# Reading a minibinder's interface with a TlpA reductase, swap by swap

The target is a TlpA family protein disulfide reductase from Pseudomonadota: MNLARQLCPAAIAIALLALGACNSPPPGNPSHAAPAAARGSATATAPSRTASAQHCLIQPSDGRTTPSSDQPRPTLKVTTFDCGSFDLAQQRGRWVLVNFWATWCGPCLEEMPALSRLAQSRKDVVVIGLDSEDGIDAPTLAAFIKQHAPAYPIAVVDPYHPPADFESPRALPTSYLIGPDGVVVQKFLGPVAIEDVQKKIGPVKGGG

The starting binder has 80 residues: SDLSEEEQKQLLENLLYAFEKYRKSGGKSLKFTFDILAKLDEDEQDKIIELIKERFEEEGDDSFDEFLKFYEEIYEKDNQ

In silico complex, binder last:
Amino acid sequence: MNLARQLCPAAIAIALLALGACNSPPPGNPSHAAPAAARGSATATAPSRTASAQHCLIQPSDGRTTPSSDQPRPTLKVTTFDCGSFDLAQQRGRWVLVNFWATWCGPCLEEMPALSRLAQSRKDVVVIGLDSEDGIDAPTLAAFIKQHAPAYPIAVVDPYHPPADFESPRALPTSYLIGPDGVVVQKFLGPVAIEDVQKKIGPVKGGG
Amino acid sequence: SDLSEEEQKQLLENLLYAFEKYRKSGGKSLKFTFDILAKLDEDEQDKIIELIKERFEEEGDDSFDEFLKFYEEIYEKDNQ
């Protein structure tokens, strides 16, 4: 079955050109705003930087036979790349940003420093990066993590068999902001503007 | 079959990044992004492919035929 080829037999070079796509420029740099109210906290919880002798890439099956789909109050339980664990249900009381990314994804890499700063500057925010790559190997991902030094845990997920309560994103990066009650409050298509996250969750202190 | 305009823009960029990484380094984790394209309704698939062609033309890059050949090869390889 050649679904991808059904277009070619008919006339691949059909000039359906609606010319005038001045392409969207690539996403610019992440927002560089330094919010003065936030205490830059060095209390980042980034345990994934420890050089473990073990790397874990395979997620255990959750036993579900239905296709994955976006749920309003999702579950997520994954083994992190350093062979620890992350369980969304254990994050209640804090905001959680679930970030789907890949090592080949330029905009994903460009936003990574801002996500790291968010994770480091706010104790009421947890970030988990889900590397959604079929066939990524441990040496390649380990070298990438060493080079880019995300300040939050990374877990590898298979985009063909994603976590059951998340549909595999059709484009990367895609992020889910999950409130302290476990409810998804926003899905971000494309790079996350940290200012938008901060508007949703409010100031760190003295807020209002 | 119902990509938003924002999803279309991100998928376009993902396909271009994935194609470039494969060409330059033999990247391995590209099939899922191309599967997304292949599973779109024919009208949506045609729209995305045309946007890719327009991007290559605007940049003076004559790689569109190579992109199509690469796309075809991914499916032939996986179906064998």

The site consists mostly of target loops, including W104 to P107, E133 and D134, P159 and Y160, and S168 to P173. Nearby, the target offers L189 on a strand, followed by G190. The binder faces this surface mainly with its first two helices. All structures and effects on binding described here come from computation rather than experiment.

## Step 1: N14L

How would N14L, in the binder's first helix, change the interaction with the target?

Result: It is predicted to weaken it greatly, and N14 stays.

N14 lies against target W104, A171 and L172 and hydrogen-bonds to the L172 backbone. Leucine is similar in size but cannot make that side-chain bond, which may explain the loss. The variant cannot be placed reliably, so its contacts are unknown.

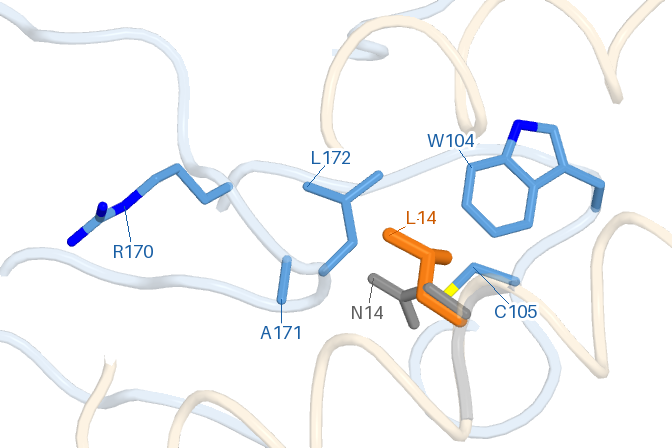
N14L laid onto the earlier pose, with the old side chain gray, the new one orange, and target W104, A171 and L172 among the blue residues. Throughout, dashed lines are the polar contacts of just the one model drawn; the text counts only contacts that most of the models share.

## Step 2: D2Y

What consequence do you predict for target engagement from D2Y, in the binder's opening loop?

Result: Probably no change in engagement, so D2 stays.

Aspartate forms a salt bridge with target R170, whereas tyrosine only grazes it. As the pose shifts, binder S1 gains a backbone hydrogen bond to that arginine and binder S29 loses one to target W104. The bridge from this loop seems dispensable.

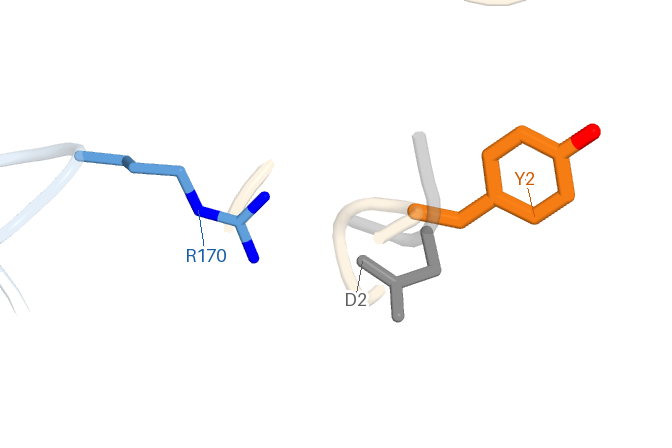
D2Y beside target R170.

## Step 3: E72A

How does E72A, in the binder's fourth helix, look for binding?

Result: Unremarkable, with predicted binding about the same. The swap is not kept.

E72 only brushes target R5, and alanine has no lasting contact, so there is probably little to lose. The binder moves, and its S29 gains a backbone-to-backbone hydrogen bond with target D134.

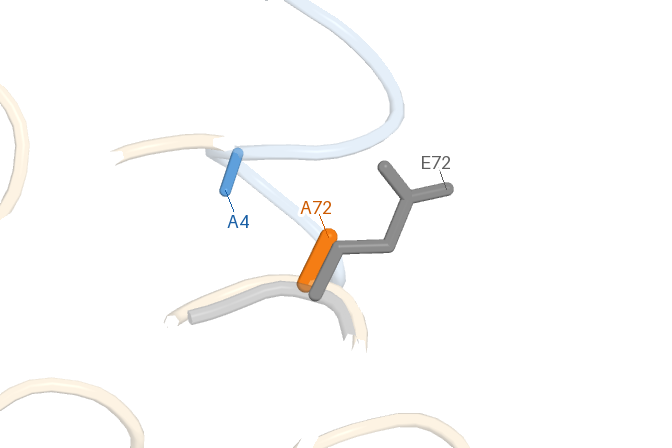
E72A near target A4, with the old binder laid onto the new pose.

## Step 4: E7L

Is E7L, in the binder's first helix, enhancing, neutral or detrimental for affinity?

Result: Detrimental in the prediction, so E7 stays.

Leucine still rests against target R170 but cannot reproduce glutamate's salt bridge. In the altered pose, binder L3 leaves that arginine and binder F32 leaves target S168. Nonpolar contact seems a poor substitute for charge pairing here.

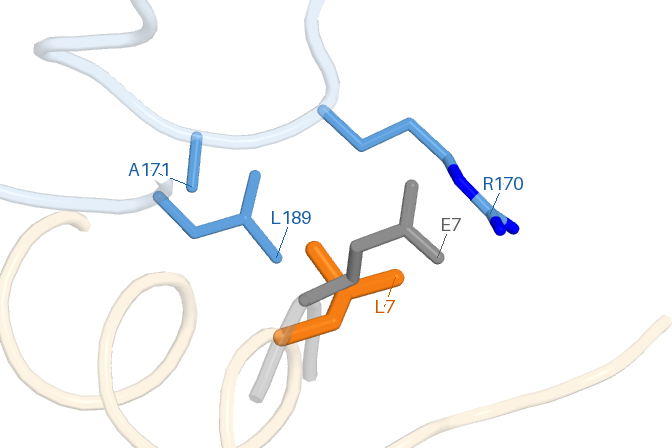
E7L with target R170, A171 and L189.

## Step 5: S29M

How would S29M, in the loop before the binder's second helix, change the interaction?

Result: It would be expected to weaken it, and the swap is dropped.

S29 touches target E133 and makes hydrogen bonds with target W104 and the D134 backbone. Methionine lies against target W104, E133 and I136 without either bond, and the shifted binder's F32 loses target S168. This spot may prefer a small polar residue.

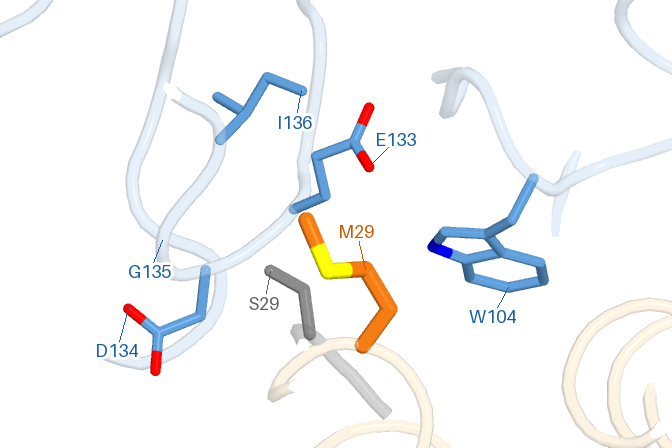
S29M with target W104, E133, D134 and I136, the old binder laid onto the new pose.

## Step 6: Q10L

What do you predict Q10L, in the binder's first helix, does to target engagement?

Result: Probably much stronger engagement. This becomes the best design so far.

Glutamine sits against only target G190. With a shift in pose, leucine also reaches target A171, L172 and L189. These residues form a nonpolar patch, and shielding it from water with a branched hydrocarbon side chain likely accounts for the gain.

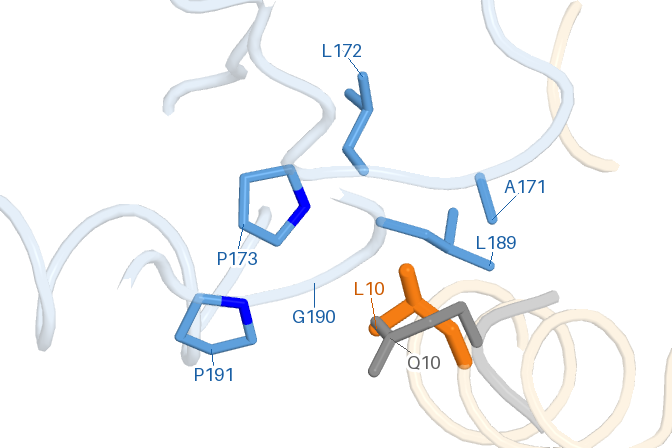
Q10L among target A171, L172, P173, L189 and G190.

## Step 7: L10N

How does L10N, at the same binder position, look for binding?

Result: Poor; predicted binding deteriorates sharply, and L10 stays.

Asparagine merely skims target A171, L189 and G190 and no longer reaches target L172. The pose changes, separating binder F32 from target S168. Both amides tried here fare much worse than leucine, which suggests that this patch rewards hydrophobic bulk.

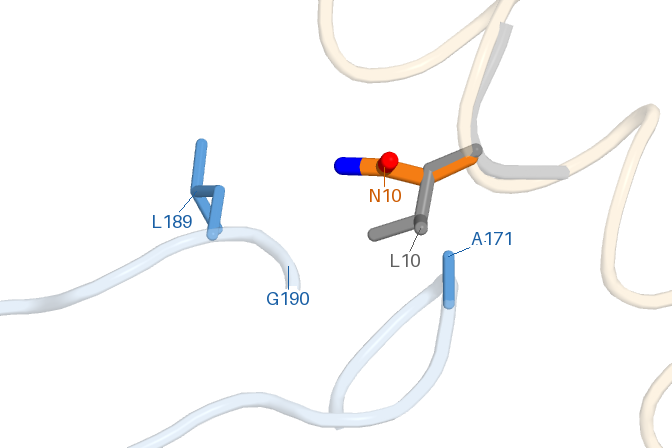
L10N with target A171, L189 and G190, the old binder laid onto the new pose.

## Step 8: E6D

How would you classify E6D, early in the binder's first helix: enhancing, neutral or detrimental?

Result: Neutral for computed affinity, so E6 stays.

Aspartate keeps the charge but is one carbon shorter, and the contact with target L189 becomes faint. Binder T33 also slips away from target W104 as the pose adjusts. Neither contact appears decisive.

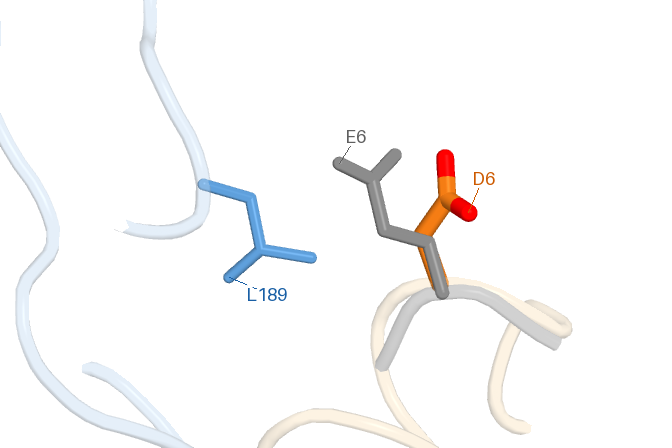
E6D beside target L189.

## Step 9: E7Q

How would the binder swap E7Q change the interaction with the target?

Result: It is predicted to weaken it, and E7 is retained.

In the best design so far, E7 pairs with target R170 and leans on target L189. Glutamine keeps only the latter contact, while the shifted binder's L10 loses target L189 and its F32 loses target S168. Because glutamine has nearly glutamate's shape, the comparison points to the negative charge.

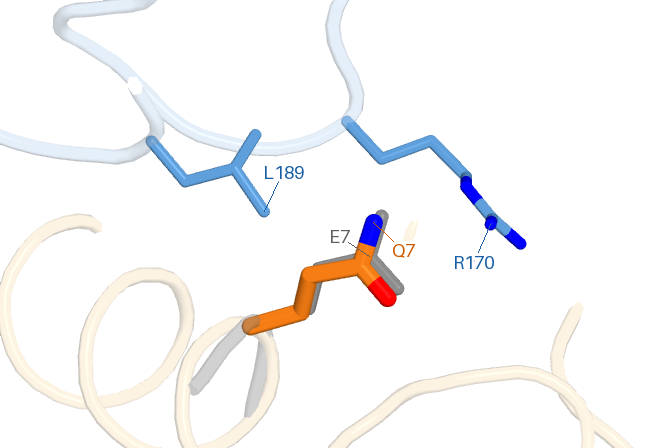
E7Q with target R170 and L189, the old binder laid onto the new pose.

## Step 10: L11R

Can you predict the consequence of L11R, in the binder's first helix, for target engagement?

Result: Probably far weaker engagement, so L11 stays.

L11 makes only glancing contact with target R170 and A171, and the variant has no dependable pose to explain the drop. Repulsion from target R170 or disturbed packing within the binder could be responsible.

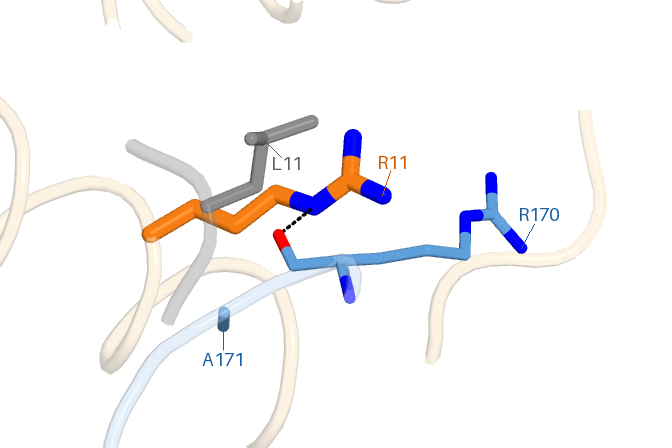
L11R near target R170 and A171.

## Step 11: S29N

How does the binder loop swap S29N look for binding?

Result: Unremarkable, with modelled binding essentially unchanged. S29 stays.

Asparagine preserves the hydrogen bond that serine now makes to target E133, though it gives up close packing there and the backbone bond with target D134. Binder L10 also loses target L189 in the new pose. Together with the methionine result, this suggests that a compact hydrogen-bonding residue suffices.

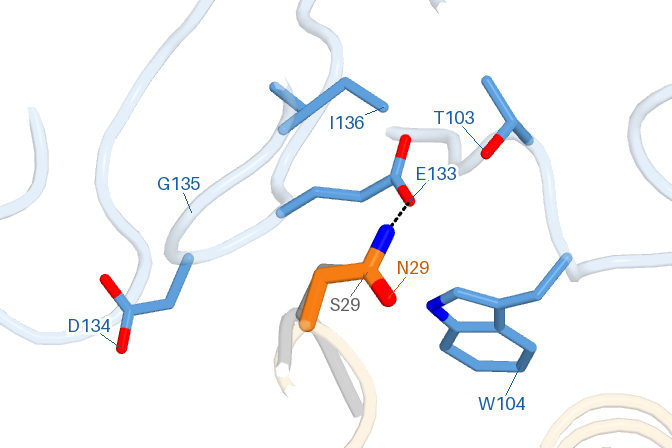
S29N with target W104, E133, D134 and I136.

## Step 12: I36L

Is I36L, in the binder's second helix, enhancing, neutral or detrimental for affinity?

Result: Strongly detrimental, as computed, and I36 stays.

Both isomers rest against target R170, so that contact alone does not explain the outcome. The binder shifts, however, and its S29 loses target E133 while its F32 loses target S168. Isoleucine branches closer to the backbone, a shape that may help seat the whole helix.

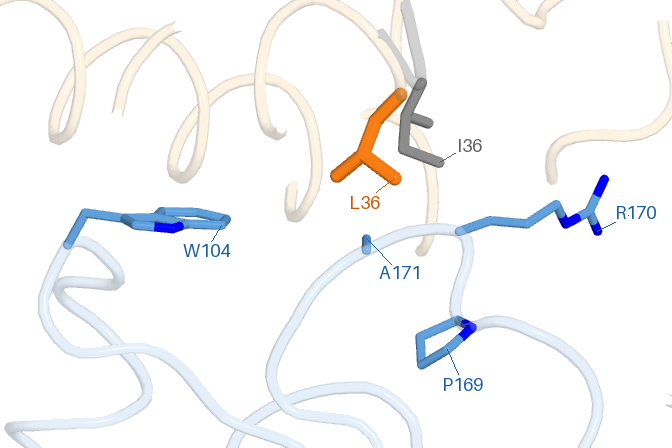
I36L with target W104, P169, R170 and A171, the old binder laid onto the new pose.

## Step 13: D2Q

How would D2Q, in the binder's opening loop, change the interaction?

Result: It likely wouldn't change the predicted binding, and D2 stays.

By now D2 hardly reaches target R170. Q2 makes a backbone hydrogen bond to it, while the shift takes binder E6 off target L189. As with tyrosine, side-chain identity seems to matter little here.

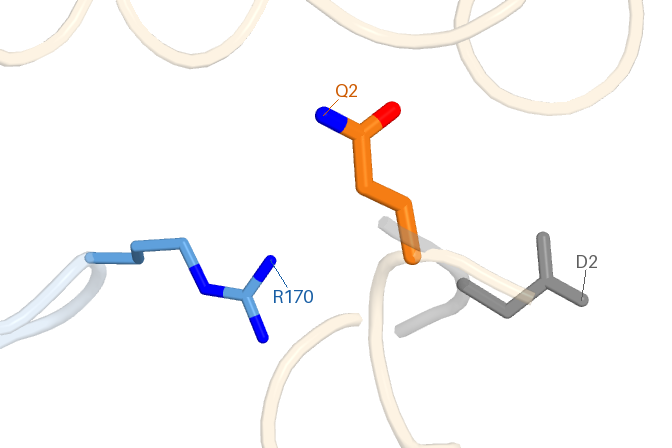
D2Q beside target R170.

## Step 14: Y17D

What do you predict for target engagement after Y17D, further along the binder's first helix?

Result: Probably stronger engagement. The swap joins Q10L in the best design so far.

Tyrosine lies across target G106 and P107. In a shifted pose, aspartate instead meets target W104 and hydrogen-bonds to the target's G106 backbone. A carboxylate is a good partner for a backbone NH, and that bond may be worth more than the ring's surface contact.

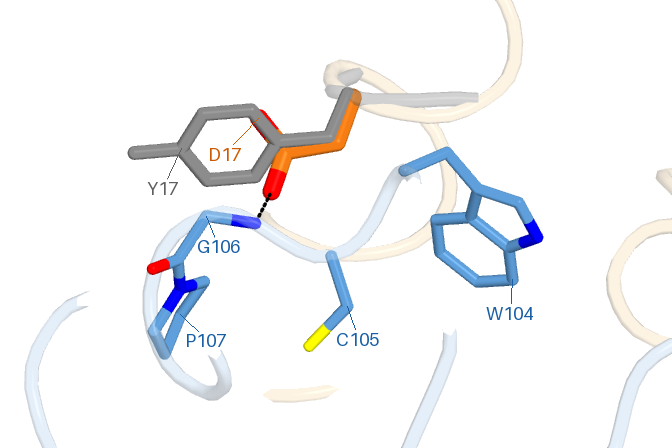
Y17D with target W104, C105, G106 and P107, the old binder laid onto the new pose.

## Step 15: E7P

How does E7P, in the binder's first helix, look for binding?

Result: Poor; binding is expected to deteriorate, so E7 stays.

Proline keeps contact with target L189 but, like leucine and glutamine, forfeits the salt bridge to target R170. The pose moves, costing binder L3 its contact with that arginine, binder S29 its hydrogen bond to target E133, and binder T33 its contact with target W104. The missing charge is the likely common cause, though proline may also strain the helix.

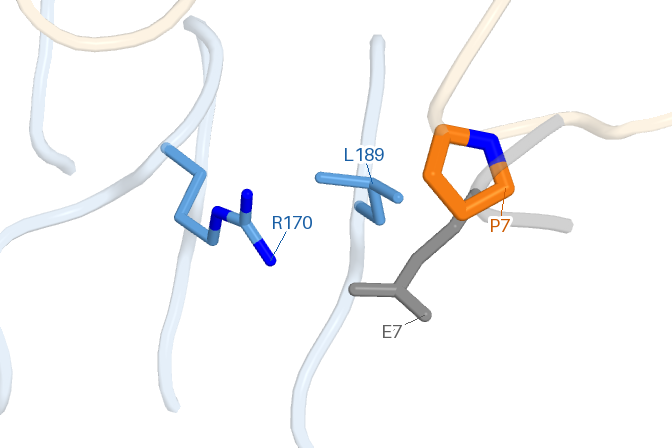
E7P with target R170 and L189.

## What this target wants

The best design overall carries Q10L and Y17D. Its interface is modelled with confidence, and it is predicted to bind far better than the start.

Its sequence is: SDLSEEEQKLLLENLLDAFEKYRKSGGKSLKFTFDILAKLDEDEQDKIIELIKERFEEEGDDSFDEFLKFYEEIYEKDNQ

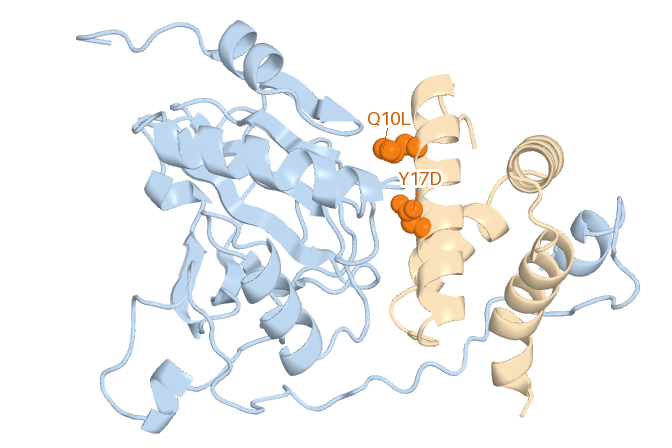
The final complex, with the target pale blue, the binder pale orange, and the side chains from Q10L and Y17D as orange spheres.

On the binder's first helix, the predictions favor a negative charge at position 7 for target R170 and leucine at 10 for the nonpolar patch around target L172 and L189. They also favor side chains that hydrogen-bond to the target's backbone: asparagine at 14 for L172 and aspartate at 17 for G106.

Further along the binder, they favor a small polar residue at 29 near target E133 and isoleucine at 36 against target R170. Binder A18, K21, L30 and T33 surround target W104, and binder F32 and D35 meet target Y160, though no swap tests these positions.

Binder positions 2, 6 and 72 tolerate the swaps tried without any predicted gain. The predictions argue against removing the charge at 7 or placing an amide at 10, arginine at 11, methionine at 29, or leucine at 14 or 36.